Designing a nanobody against a Clostridium STAS domain protein

Our target is a STAS domain-containing protein from Clostridium. The site is a mostly helical surface with adjoining loops, where charged, polar and hydrophobic side chains lie close together.

Here is the target sequence: MKKHEINLDKGKKELGVKVWGMYEEKDAKSFIEEFQKTASAIQPSEYTLSFDCKELKVSTRDMVPMLEGCFKMYKDLNFNKVIINAGNNATLKMQFTRIARNAGLDAKIM

And here is the starting nanobody: EVQLVESGGGVVQPGGSLRLSCAASGFTFGDFIMSWVRQAPGKGPEWVSYIFGISGRTRYADSVKGRFTISRDNSKNTLYLQMNSLRPEDTALYYCAKPLFPGENGDYDLSSQGTLVTVSS

A model of the two together, with the target as the first chain:
């Protein structure tokens, strides 16, 4: 069952990502594969990476290394701007803030 | 079945050149970022370079910038590494990889077995 949606808007220079539910390793690998395919078609430094995480559950301890790996990947690809919307989930926002700091990712987390 | 098979290793004098090839099969090669990684004797793996599938954008480790060139031919499902101005410290097992996470902090879904490059007088 798919737990993500990726939309590329070349006109706005925006790579939009919506993610939801509780992620297990297979869900993360499926997302990463589609994300890399999409990013491979553009120059990320010209793009805003925008996450809609309002329906995403807080990651379990076992999945934190995978989430940190993803954040390091976003940093390495050097997007012009990274925006992460955690909605009204304060726990998720704190998790993302800590992991972004650990990965060295400069992201606006709201 | 997914395969990555590399070739082109050998012995070369300092200052020399080698070109490595990596033939891919069993997946849509052009969709993926591809990497070269090396492992020197007694050391851990070191990321060398990656290249985007469609845009062709490249990135290099500082240790090889200006000397190595990564490229790909998507019509032949083949990844290349042109290595110029080789130094003894470039001696390593070189392998290509389909990364889970590309770059210095890379993790790899698949990697080839490797081809040995020895830079020695």
């Amino acid at each position: 069952m798919k737990k993500h949606e990726i939309n590329l808007d070349k006109g706005k220079k925006e790579l939009g990502v919506k993610v939801w539910g509780m992620y297990e390793e297979k869900d993360a690998k499926s997302f990463i594969e589609e994300f890399q395919k999409t990013a491979s078609a553009i120059q990320p430094s010209e793009y805003t990476l925008s996450f809609d995480c309002k329906e995403l559950k807080v990651s379990t301890r076992d999945m934190v290394p995978m989430l940190e790996g993803c954040f390091k990947m976003y940093k390495d690809l050097n997007f012009n701007k990274v925006i992460i919307n955690a909605g009204n989930n304060a726990t998720l926002k704190m998790q993302f803030t800590r992991i972004a700091r650990n990965a060295g990712l400069d992201a606006k987390i709201m | 079945e997914v395969q990555l098979v590399e070739s082109g290793g050998g012995v070369v004098q300092p200052g020399g050149s080698l070109r490595l090839s990596c033939a891919a099969s069993g997946f849509t090669f052009g969709d993926f970022i591809m990497s070269w990684v090396r492992q020197a004797p007694g050391k851990g793996p070191e990321w060398v370079s990656y290249i985007f599938g469609i845009s062709g954008r490249t990135r290099y480790a500082d240790s090889v910038k200006g000397r190595f060139t990564i490229s790909r031919d998507n019509s032949k499902n083949t990844l290349y590494l042109q290595m110029n101005s080789l130094r003894p410290e470039d001696t390593a097992l070189y392998y290509c990889a389909k990364p889970l996470f590309p770059g210095e902090n890379g993790d790899y879904d698949l990697s080839s077995q490797g081809t040995l490059v020895t830079v020695s007088s």

Every structure and binding outcome here is computed, with nothing measured at the bench. Residues are numbered sequentially along each chain, without an antibody scheme. All substitutions are in the binder, and each variant is made from the best design so far, which we call the parent.

We begin with F32K in the first binding loop and L100M in the third. The starting design cannot be placed reliably on the target, so neither residue has known partners. If we apply both, predicted binding goes down. The variant cannot be placed either, leaving no contacts to explain why.

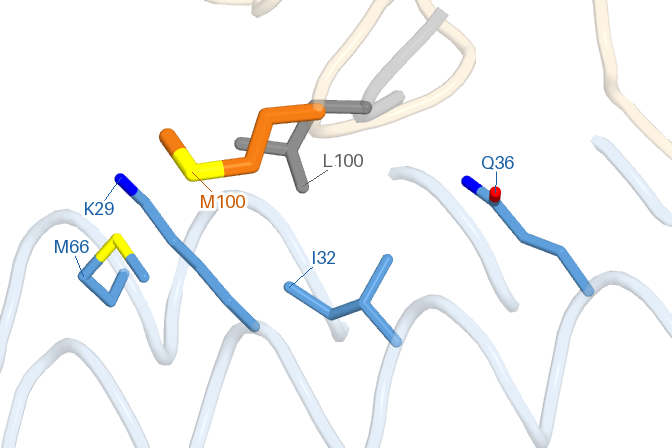
Binder substitution L100M, with the old side chain in gray, the new one in orange, and target K29, I32, Q36 and M66 in blue. Only one of the repeated predictions is pictured each time, with dashes for its possible hydrogen bonds; the text counts only contacts that most of the models share.

Next, F32H changes that same phenylalanine alone. The binder with F32H is predicted to roughly match the parent. Its placement is still uncertain, and we keep the starting design.

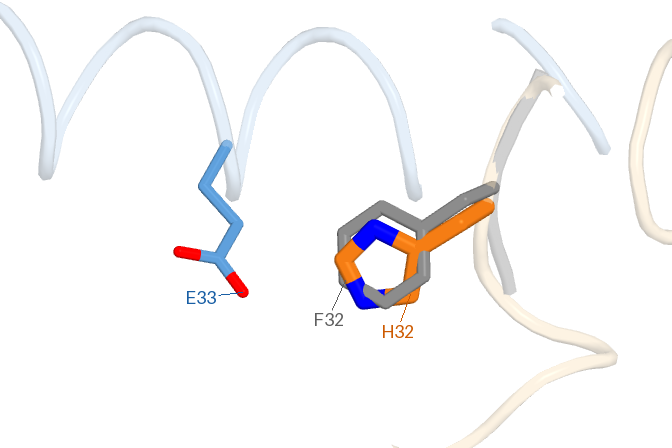
F32H beside target E33.

I54L rearranges a hydrophobic side chain in the second loop, again without known partners. The predicted consequence for binding is a gain, and we carry it forward. The binder now settles into place, with L54 against target A41 and a backbone hydrogen bond to target S40. Leucine's shape may help seat the loop in this background.

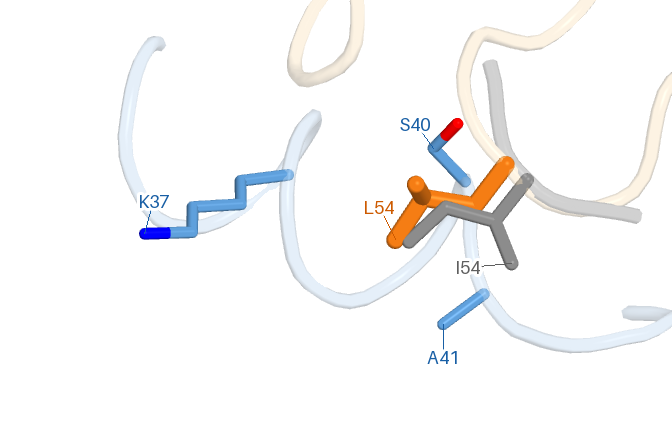
I54L with target K37, S40 and A41.

Now take R59D with F101L. Binder R59 forms a salt bridge with target D76, while F101 lies on a largely hydrophobic patch of target I32, M66, G69, C70 and M73. The binder bearing both is predicted to fall far below the parent. It loses its defined placement, perhaps through repulsion from D76, loss of the aromatic ring, or both.

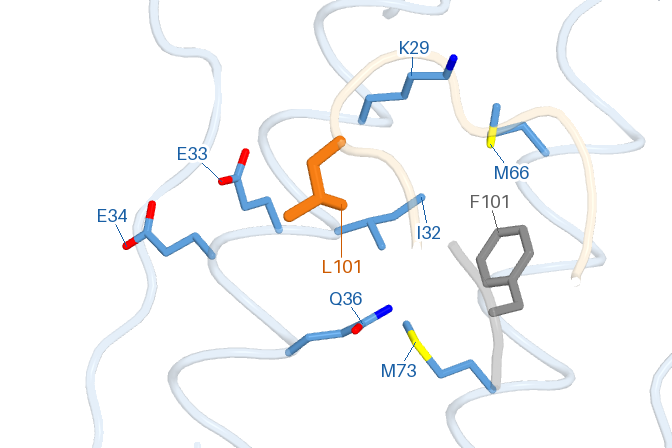
F101L laid onto the parent's pose, near target I32, Q36, M66 and M73.

D31G, F101V and P102Q come together. Binder D31 forms a salt bridge with target K37, F101 covers the patch, and P102 touches target M73. If we make these substitutions, predicted binding drops steeply. No reliable complex emerges. Poorer coverage of the patch is plausible, but we cannot separate the causes.

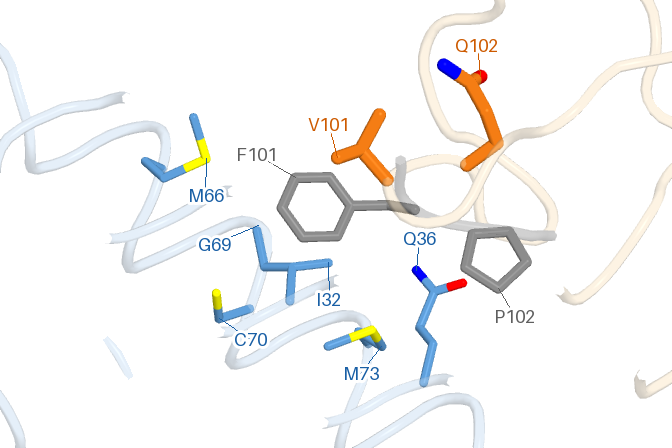
F101V and P102Q laid onto the parent's pose, near target I32, M66, C70 and M73.

D31G appears again, with S55Y and D109H. Binder D31 pairs with target K37, S55 shares a backbone hydrogen bond with target S40, and D109 has no consistent partner. The binder with all three is predicted to outbind the parent, and replaces it. G31 only grazes the target, but Y55 rests on target I42 and Q43. Binder I33 and F52 now meet target Q36, and R57 bonds to the backbone of target D76. Meanwhile F52 leaves target P44, and binder G53 and L54 lose hydrogen bonds to S40. The tyrosine's broad surface may help, though its effect is not isolated.

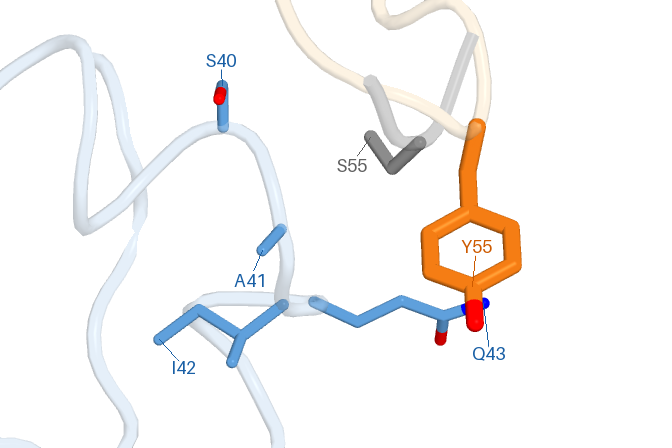
S55Y with target S40, A41, I42 and Q43.

G31D restores aspartate where glycine skims target Q36, K37 and S40. The computed consequence is a gain, so D31 joins Y55 and H109 in the parent. It lies against K37, whose positive charge probably suits an acidic neighbor. This suggests the previous variant improved despite its glycine.

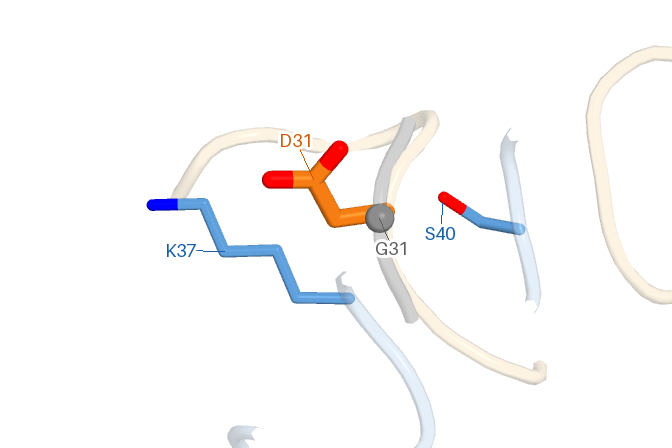
G31D beside target K37 and S40.

G53S adds a small side chain where the second loop brushes target S40. The binder bearing it is predicted to underperform the parent badly. Serine also just brushes S40, but the backbone-to-backbone hydrogen bond linking binder L54 to S40 in the current parent disappears. Glycine probably permits a loop shape that serine disfavors.

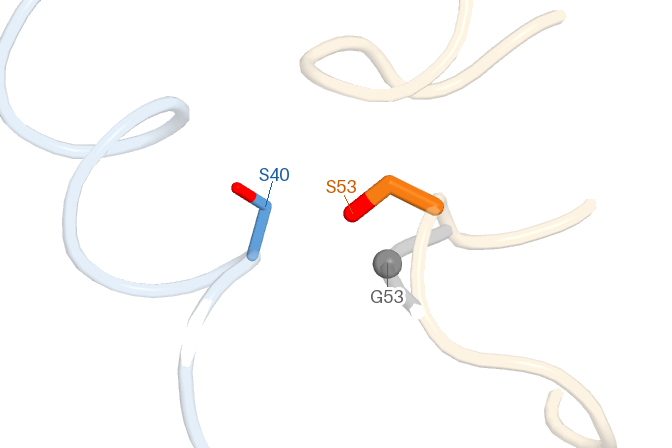
G53S beside target S40.

Consider I33L with Y55S. Binder I33 touches target Q36, and Y55 covers target I42 and Q43. If both are applied, predicted binding falls sharply. The variant has no dependable placement. Removing the ring may contribute, as may reshaping residue 33.

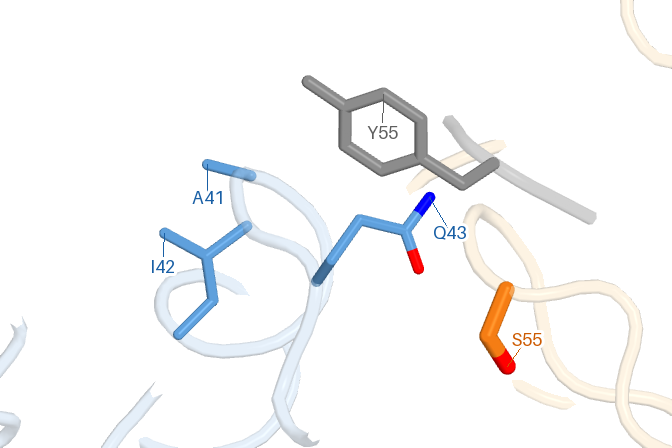
Y55S with target A41, I42 and Q43.

G53L and Y55T change the glycine near target S40 and that same tyrosine. The binder with this pair is expected to bind far more weakly than the parent. Its position is unresolved, though the result fits a need for glycine at 53, a ring at 55, or both.

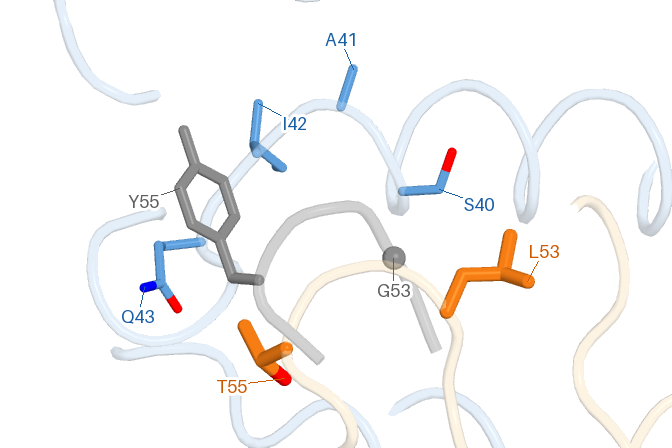
G53L and Y55T with target S40, A41, I42 and Q43.

F32N replaces a ring lying against target E33 with a small amide. The predicted consequence is a loss. N32 finds no lasting partner, and binder D31 comes away from target K37, so the ring may also hold its neighbor in position.

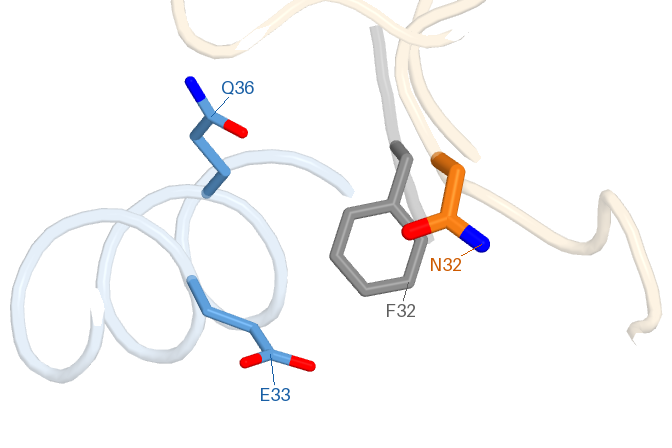
F32N with target E33 and Q36.

F101S changes only the ring that contacts target I32, M66, G69 and C70. The binder bearing serine falls far short of the parent in predicted binding. It cannot be placed with confidence. This is our cleanest evidence that the patch favors a large hydrophobic side chain.

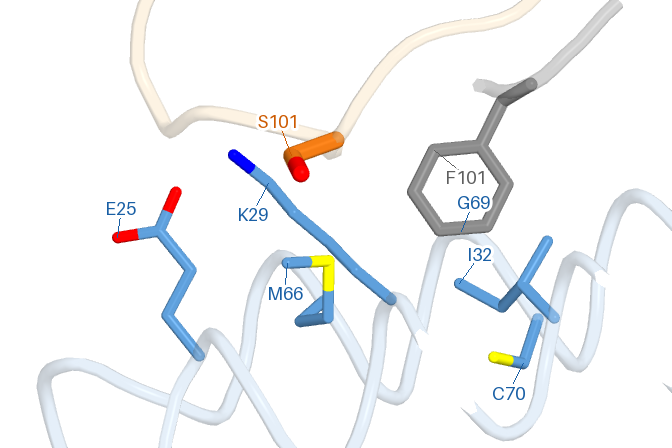
F101S laid onto the parent's pose, near target I32, M66, G69 and C70.

Next come F52M and Y55D. Binder F52 spans target Q36, A39, S40 and L77, while Y55 sits on target I42 and Q43. If we replace both rings, predicted binding goes down a long way. No clear arrangement remains, possibly because flexible methionine and charged aspartate cannot supply the same flat surfaces.

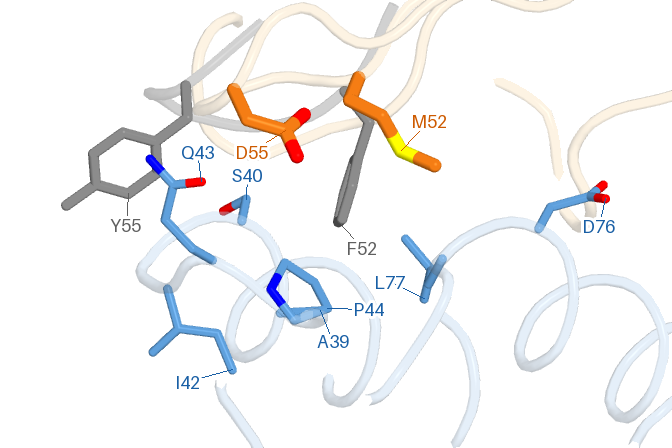
F52M and Y55D with target A39, S40, I42, Q43 and L77.

Now we pair F29I with L54I. Binder F29 has no regular target contact, and L54 bonds backbone to backbone with target S40. The binder with both is predicted to outbind the parent by a wide margin, and becomes the new parent. I54 keeps that bond and adds contact with target A41. Binder D31 gains a backbone hydrogen bond with target K37, P102 reaches target D76, and L100 leaves target I32. Since leucine was favored at 54 earlier, either the context has changed its preference or I29 helps indirectly, perhaps by adjusting the first loop.

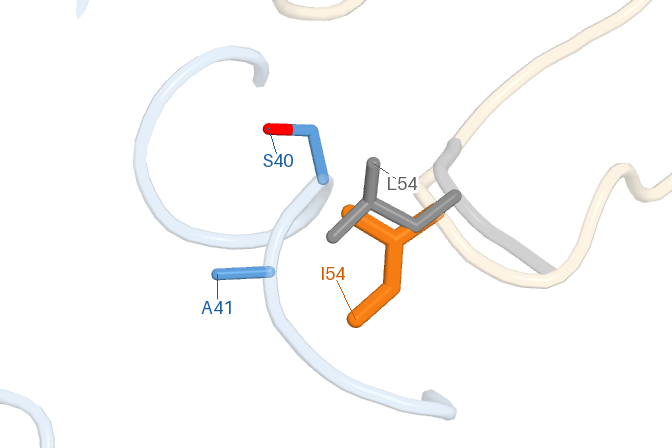
L54I beside target S40 and A41.

D31E, F101N and H109I alter the aspartate on target K37, the ring on the hydrophobic patch, and a histidine with no stable partner. The predicted consequence is a large loss. E31 still touches K37 but lacks the backbone bond, N101 scarcely reaches target M66, and binder L100 loses its hold on target Q36 and M66. Uncovering the patch is a likely contributor, given F101S.

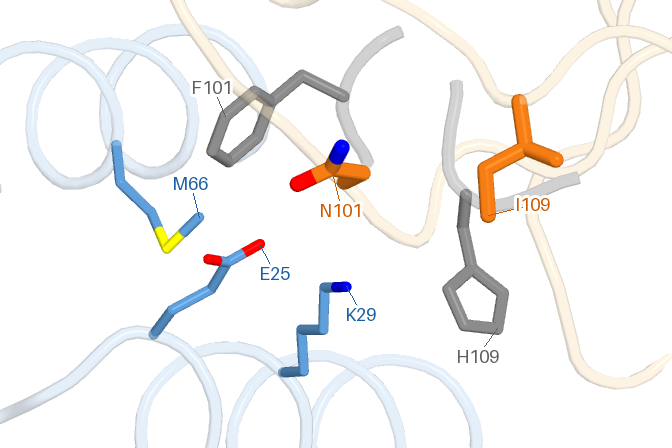
F101N and H109I near target E25, K29 and M66, with the parent laid onto the variant's pose.

Then we have R57L with H109Y. Binder R57 bonds to the backbone of target D76 and leans on target L77, while H109 remains unengaged. The binder bearing both is predicted to perform like the parent, which we keep. L57 retains the L77 contact, binder R59 takes up bonding to the D76 backbone, and Y109 touches target K29 and bonds to the backbones of K29 and E33. Gains may offset losses here, so new contacts need not mean improvement.

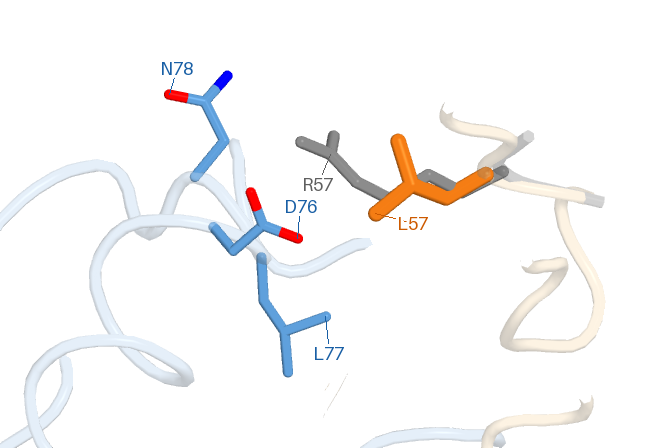
R57L with target D76, L77 and N78.

F52I, R57T and H109D change those same positions, plus the ring spanning target Q36, A39, S40 and L77. If we apply them, predicted binding drops heavily. I52 contacts target M73 and L77, T57 hardly meets target D76, and binder F101 loses target I32 and C70. D109 forms a salt bridge with target K29 but sits near the like charge of target E33. Both disturbed packing and repulsion could contribute.

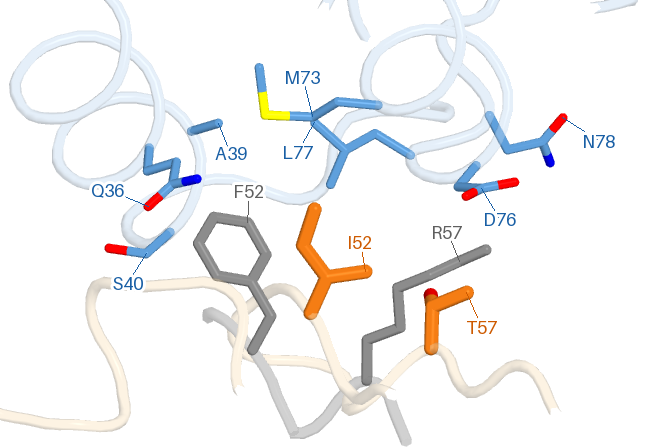
F52I and R57T with target Q36, A39, S40, M73, D76 and L77.

R57T alone replaces the arginine on target D76 and L77. The binder with it is predicted to underperform the parent. Threonine makes no sustained contact, probably because it lacks the reach of arginine or leucine. The loss is smaller than the previous one, suggesting that F52I, H109D or both added to the cost there.

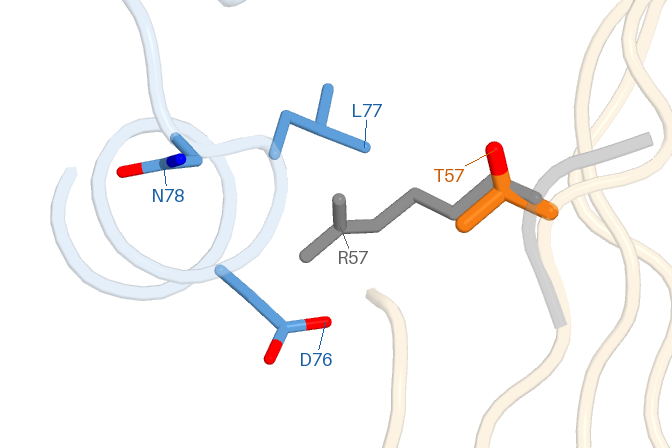
R57T with target D76, L77 and N78.

Now take Y50N, R57Y and P102N. All three original residues contact target D76, with Y50 hydrogen bonding to it, while R57 also touches target L77 and P102 target M73. The consequence for predicted binding is a large loss. The binder shifts, with Y57 on target I42 and Q43, N102 at target E25 and M66, and N50 almost off D76. The salt bridge from binder K98 to target E33 also breaks. Together, the original residues may have kept the binder aligned.

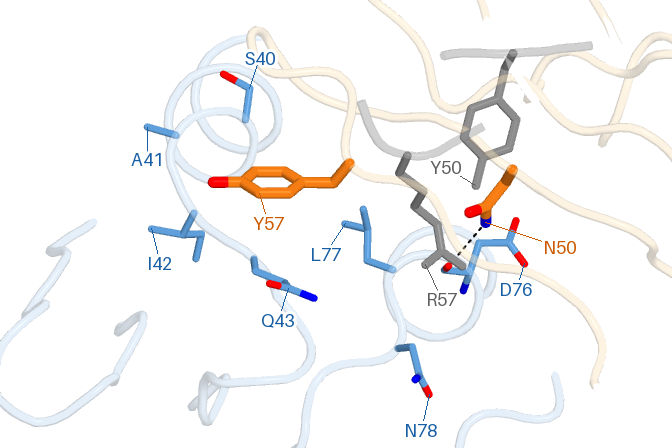
R57Y and Y50N with target I42, Q43, D76 and L77.

The best design overall is therefore the one produced by F29I with L54I. It differs from the start by F29I, S55Y and D109H, has a confidently modelled interface, and is predicted to bind far better.

Here is its sequence: EVQLVESGGGVVQPGGSLRLSCAASGFTIGDFIMSWVRQAPGKGPEWVSYIFGIYGRTRYADSVKGRFTISRDNSKNTLYLQMNSLRPEDTALYYCAKPLFPGENGDYHLSSQGTLVTVSS

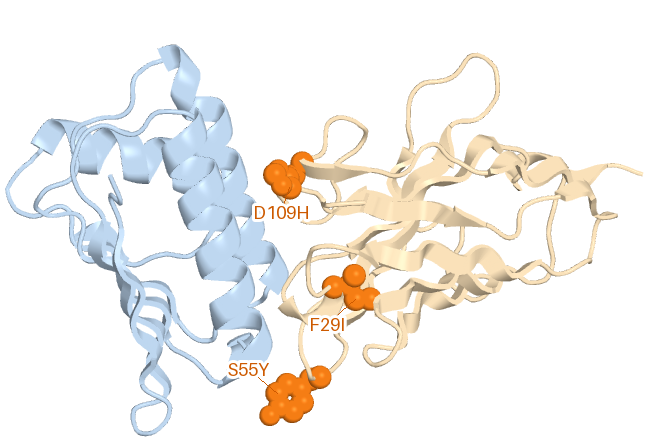
The whole final complex, with the target pale blue, the binder pale orange, and side chains that differ from the start as orange spheres.

So what does this target want? The predictions favor a large hydrophobic ring at binder position 101, covering the patch around target I32, M66 and M73. Single substitutions also support binder D31 against target K37, F32 against target E33, and G53 beside target S40. Position 57 appears to need enough length to reach target L77.

With less certainty, because they changed in groups, the predictions favor binder F52 across target Q36 and L77, Y55 on target I42 and Q43, Y50 and P102 around target D76, and I29 together with I54. Backbone hydrogen bonds to target Q36, K37 and S40, and the salt bridge from binder K98 to target E33, complete the modelled interface. The changes to avoid, on these predictions, are small polar residues at 32, 57 or 101, a side chain at 53, and combinations that strip away the rings at 50, 52 or 55.